An exposed β-strand edge poses a double chemical problem: its backbone needs hydrogen-bond partners, while the mix of oily and charged side chains around it needs a matching surface. Here that edge belongs to a gamma-butyrobetaine hydroxylase-like N-terminal domain-containing protein from Pseudomonadota.

Target sequence: MDKSLSPFKTQSWPTEIRYKKKLNTLEIDFDDGVSYSYSAELLRVESPSAEIRGHDGEKKIIGGCINVSIKDIQSVGNYAIRLVFNDGHDTGIFSWSYLRYLGDNRDKIWAKYLNELEKNGQSRDL

Starting minibinder, 63 residues: MYFVTFFDPDKNRLIIRIFQGSFEEIEKYLKKKGYILVSKEGYSYRYRKKDGTTANVRPDLDE

The binder lays its second strand along target residues T15 to Y19. Each round makes one edit to the working design, meaning the best binder so far. All structures and binding effects here are computed estimates that only experiments could confirm.

Round 1. Assume L14→I is introduced in the binder's second strand. Is binding predicted to drop?

Result: Yes, it is predicted to drop. Binder L14 rests against target I17 and pairs with its backbone, whereas the variant has no reliable placement. Isoleucine branches closer to the backbone, which may fit poorly here. L14 stays.

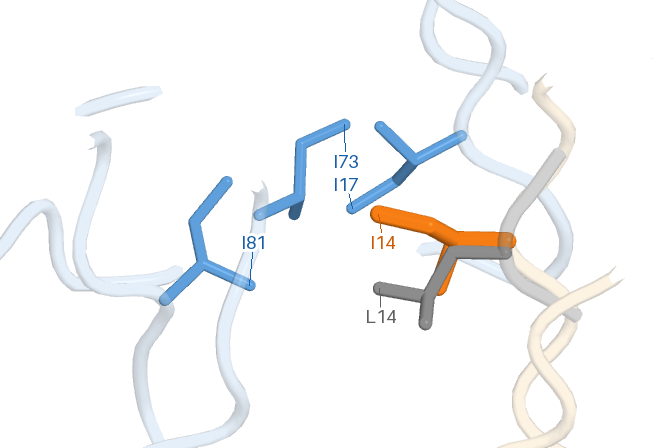
L14→I is overlaid on the earlier pose, with the old side chain gray, the new one orange, and target I17, I73 and I81 blue. Each close-up shows one of several predicted models, with close polar atoms joined by dashes; the text counts only contacts that most of the models share.

Round 2. True or false: F3→L, in the first strand, changes predicted binding very little?

Result: False; predicted binding deteriorates. Binder F3 lies against target W13 and N78, and with leucine the docking becomes uncertain. Leucine may lack the reach to span these residues. F3 stays.

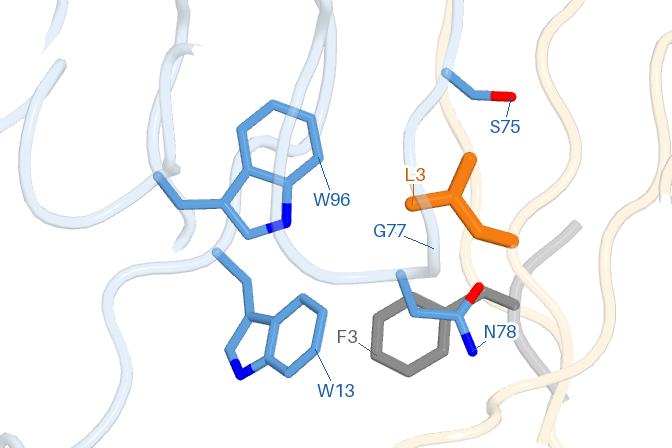
F3→L is shown with target W13, N78 and their neighbours.

Round 3. Does R17→E, in the second strand, hurt or help binding?

Result: It is predicted to hurt. Binder R17 hydrogen-bonds to the backbone of target T15, while the variant finds no convincing position. The charge reversal may be responsible, though the contacts do not establish this. R17 stays.

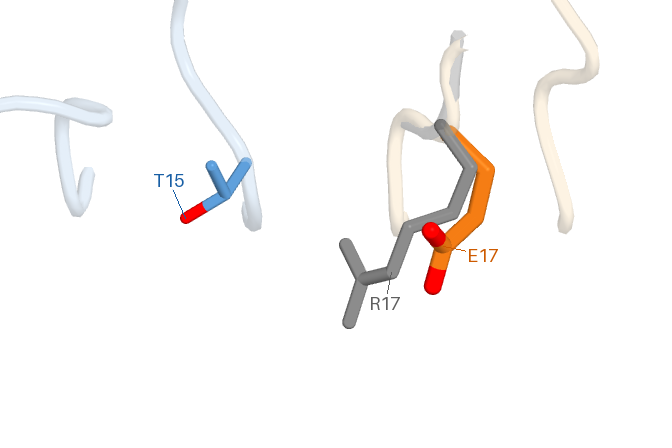
R17→E is overlaid on the earlier pose beside target T15.

Round 4. If the working design acquires I16→R in its second strand, which way does binding move?

Result: Downward, the prediction says. Binder I16 touches target P14, I17 and W96 and pairs with the T15 backbone. Arginine leaves the complex poorly defined, plausibly because it brings a charge into a nonpolar patch. I16 stays.

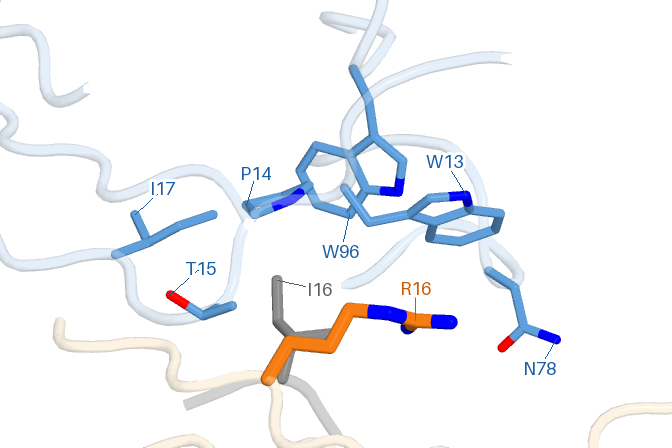
I16→R is shown among target residues including P14, T15, I17 and W96.

Round 5. If we swap in L14→F, does the binder hold on any differently?

Result: Yes, its modelled hold weakens. Leucine's contact with target I17 gives way to an uncertain arrangement. Both this rigid ring and isoleucine are hydrophobic, which suggests that shape matters too. L14 stays.

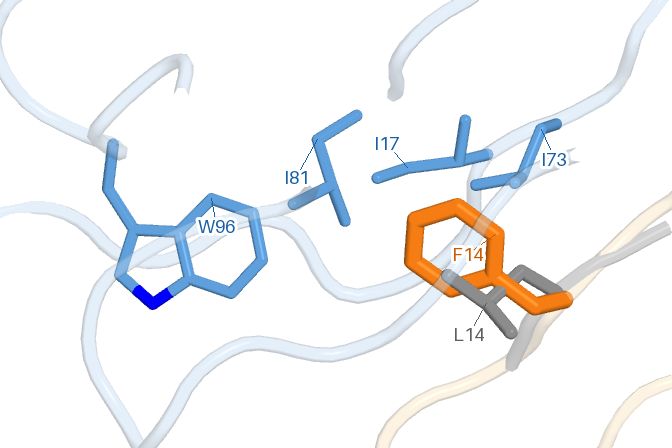
L14→F is overlaid on the earlier pose near target I17, I73, I81 and W96.

Round 6. Assume N12→M is introduced in the second strand. Is binding predicted to drop?

Result: No, it is predicted to rise sharply. Like asparagine, methionine touches target Y19 and pairs with its backbone, but it also reaches target I70, K71, D72 and I73. The longer, nonpolar side chain probably buries surface on this second stretch of the target. M12 enters the working design.

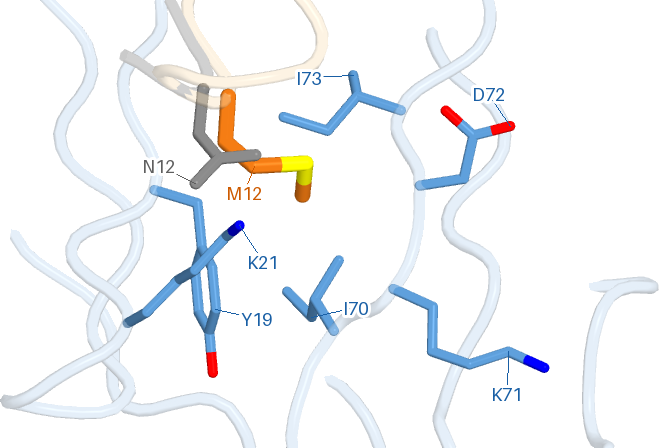
N12→M is shown with target Y19, K21 and I70 through I73.

Round 7. True or false: L14→M changes predicted binding very little?

Result: False; predicted binding improves. Binder L14 by now touches target I73 as well as I17, and methionine keeps both contacts and the backbone pairing. The unchanged partners do not explain the gain, although a flexible, unbranched chain may settle between them more comfortably. M14 is carried forward.

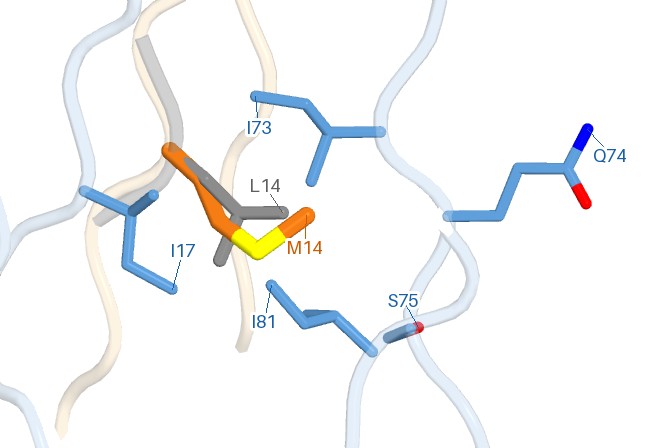
L14→M is shown among target residues including I17, I73 and I81.

Round 8. Does D60→T, in a binder loop, hurt or help binding?

Result: Neither, by the prediction. Both residues only graze target N78, so this side chain probably has little to contribute. D60 stays.

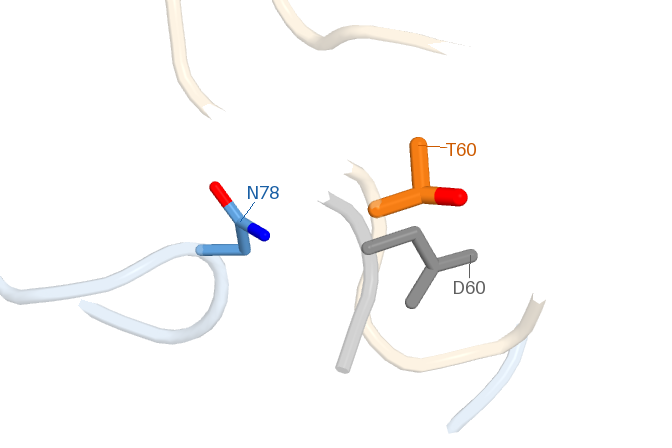
D60→T is shown beside target N78.

Round 9. If the working design acquires M14→Y, which way does binding move?

Result: Steeply downward, as computed. Tyrosine keeps the backbone pairing with target I17, still touches target I73, and adds a hydrogen bond to the I73 backbone. However, it loses the packing against I17. A new hydrogen bond apparently cannot compensate for a poorer nonpolar fit. M14 stays.

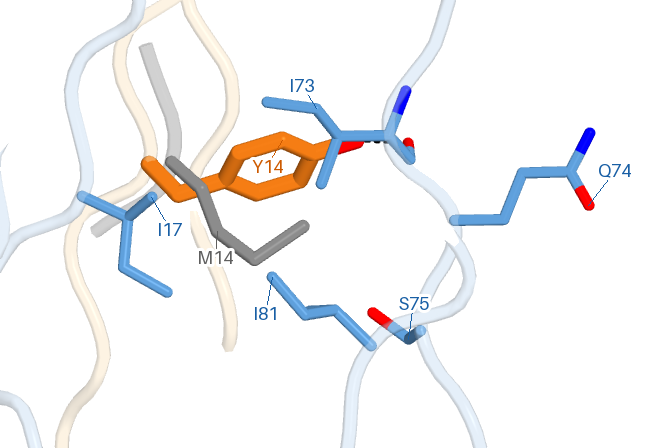
M14→Y is shown with target I17, I73 and their neighbours.

Round 10. If we swap in I16→M, does the binder hold on any differently?

Result: Yes, it is expected to hold less well. Methionine keeps the backbone pairing and the contacts with target P14 and W96, and adds packing against target T15 and I17, so the contacts do not explain the loss. Isoleucine's β-branched shape favors strands and may support this one better. I16 stays.

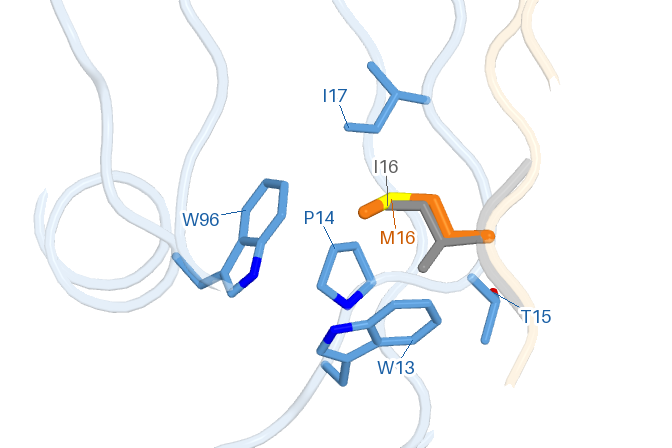
I16→M is shown with target W13, P14, T15, I17 and W96.

Round 11. Assume R13→G is introduced in the second strand. Is binding predicted to drop?

Result: Yes, the predicted drop is large. Binder R13 lies against target E16 and forms a salt bridge with it, while the glycine variant has no dependable docking. Glycine removes the charged side chain and may also loosen the pairing strand; this edit cannot separate the two effects. R13 stays.

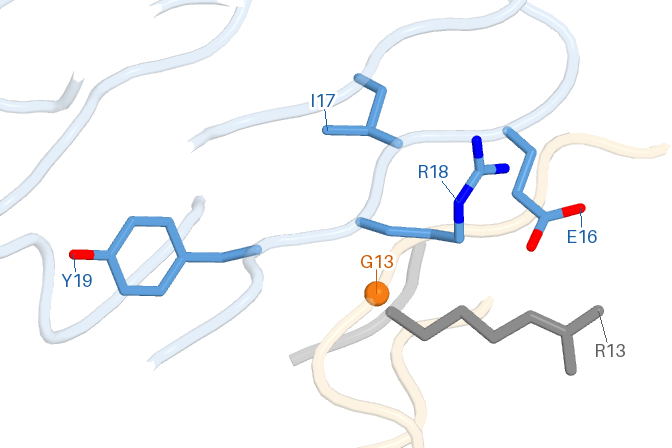
R13→G is overlaid on the earlier pose beside target E16 through Y19.

Round 12. True or false: F7→V, in the first strand, changes predicted binding very little?

Result: False; predicted binding deteriorates. In the working design, the ring of F7 leans on target I73. Valine makes no consistent target contact, probably because it is too short. F7 stays.

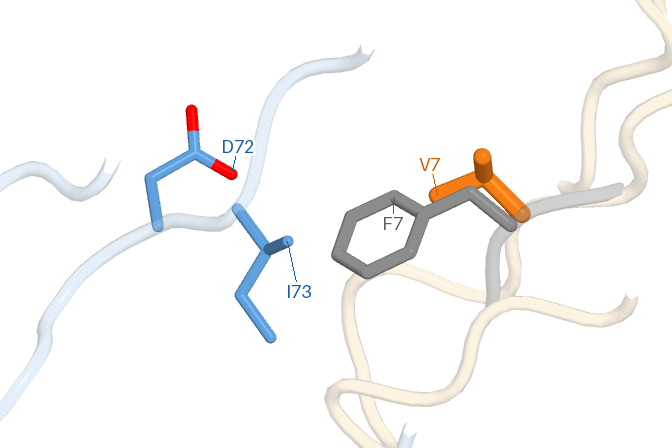
F7→V is shown with target D72 and I73.

Round 13. Does F3→M hurt or help binding?

Result: Neither; computed binding is about level. Methionine preserves the contacts with target W13 and N78. Set beside the leucine result, this suggests that reach or adaptability matters more here than an aromatic ring. F3 stays.

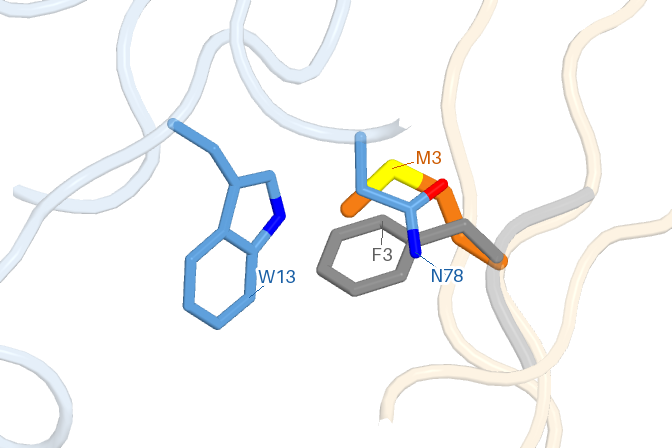
F3→M is shown with target W13 and N78.

Round 14. If the working design acquires F7→L, which way does binding move?

Result: Downward, the prediction says. Leucine only brushes target I73, and binder M14 loses its own contact with that residue. The larger ring may therefore both cover I73 and support the neighbouring packing. F7 stays.

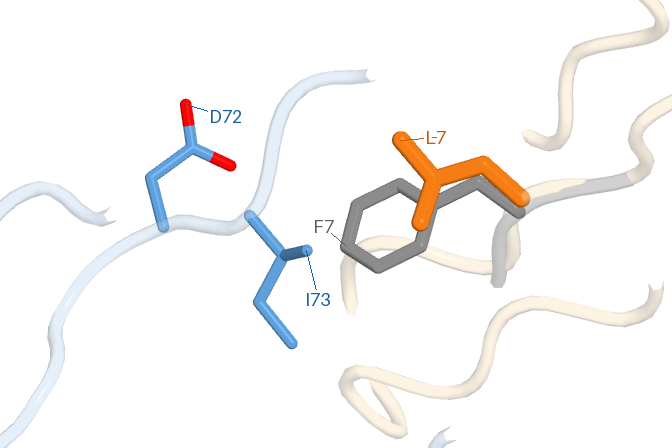
F7→L is shown with target D72 and I73.

Round 15. If we swap in M12→L, does the binder hold on any differently?

Result: Not really; the modelled hold is much the same. Leucine retains target Y19 and K71, gives up I70, D72 and I73, and picks up K21. Elsewhere, the backbone of binder D10 gains a hydrogen bond to target K21, while binder R13 loses its packing against target E16. These changes may roughly cancel. M12 stays.

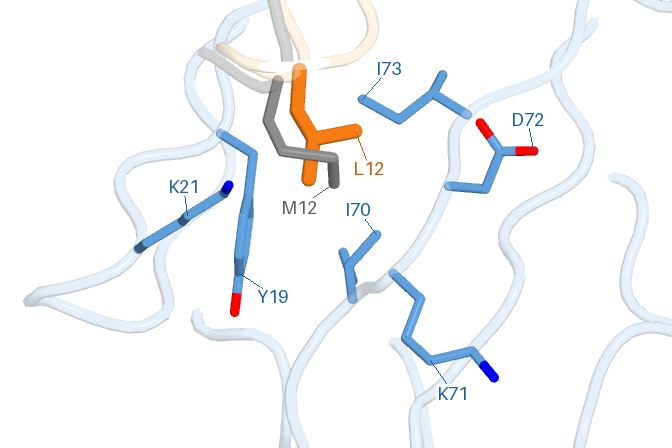
M12→L is shown with target Y19, K21 and I70 through I73.

Round 16. Assume R17→K is introduced. Is binding predicted to drop?

Result: No, it is predicted to stay level. Lysine loses the hydrogen bond to the target T15 backbone and makes no lasting contact instead. That bond thus seems dispensable, and the earlier glutamate penalty may reflect negative charge. R17 stays.

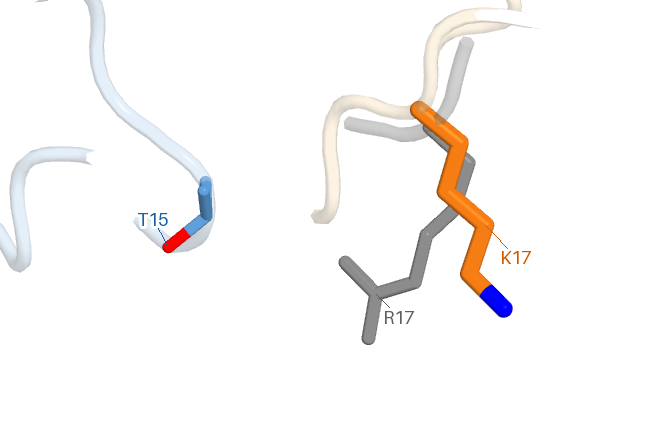
R17→K is shown beside target T15.

Round 17. True or false: N56→K, in the fifth strand, changes predicted binding very little?

Result: False; predicted binding improves. Asparagine scarcely reaches target S75, whereas lysine hydrogen-bonds to it and to the backbone of target G77. Binder M14 also gains contact with S75. Lysine's length probably brings its amino group within range of these oxygen atoms. K56 is carried forward.

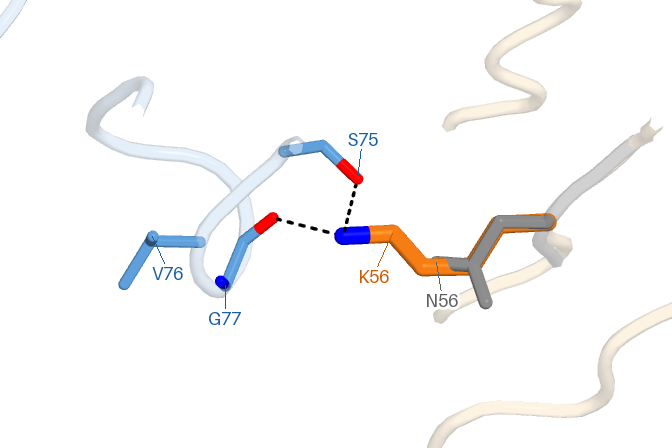
N56→K is shown with target S75, V76 and G77.

The best design overall combines N12→M, L14→M and N56→K, and is predicted to bind far better than the start, with a confidently modelled interface.

Final sequence: MYFVTFFDPDKMRMIIRIFQGSFEEIEKYLKKKGYILVSKEGYSYRYRKKDGTTAKVRPDLDE

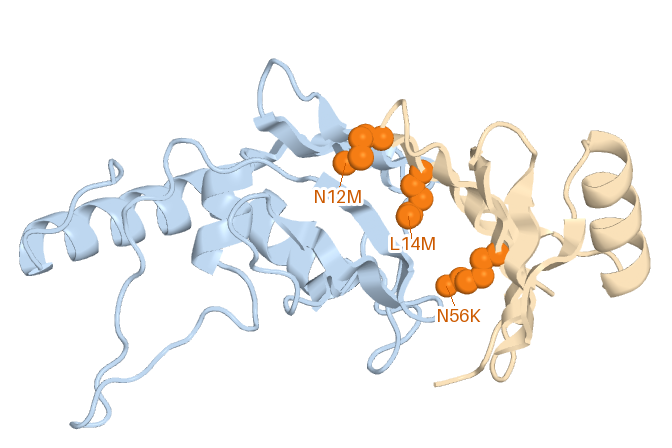
The whole final complex shows the target in pale blue and the binder in pale orange, with the side chains that differ from the start as orange spheres.

The predictions favor a binder whose positions 12, 14 and 16 pair with the backbone of target Y19, I17 and T15, each carrying a suitably shaped nonpolar side chain. That means methionine or leucine at 12, methionine at 14 against target I17 and I73, and isoleucine at 16 against target P14 and W96.

Around this strand, they favor binder R13 opposite target E16, phenylalanine at 7 over target I73, phenylalanine or methionine at 3 against target W13 and N78, and lysine at 56 reaching target S75 and G77. Binder position 17 accepts arginine or lysine, and 60 accepts aspartate or threonine.

The binder choices they disfavor are rings or isoleucine at 14, arginine or methionine at 16, glycine at 13, glutamate at 17, leucine at 3, and smaller aliphatic side chains at 7.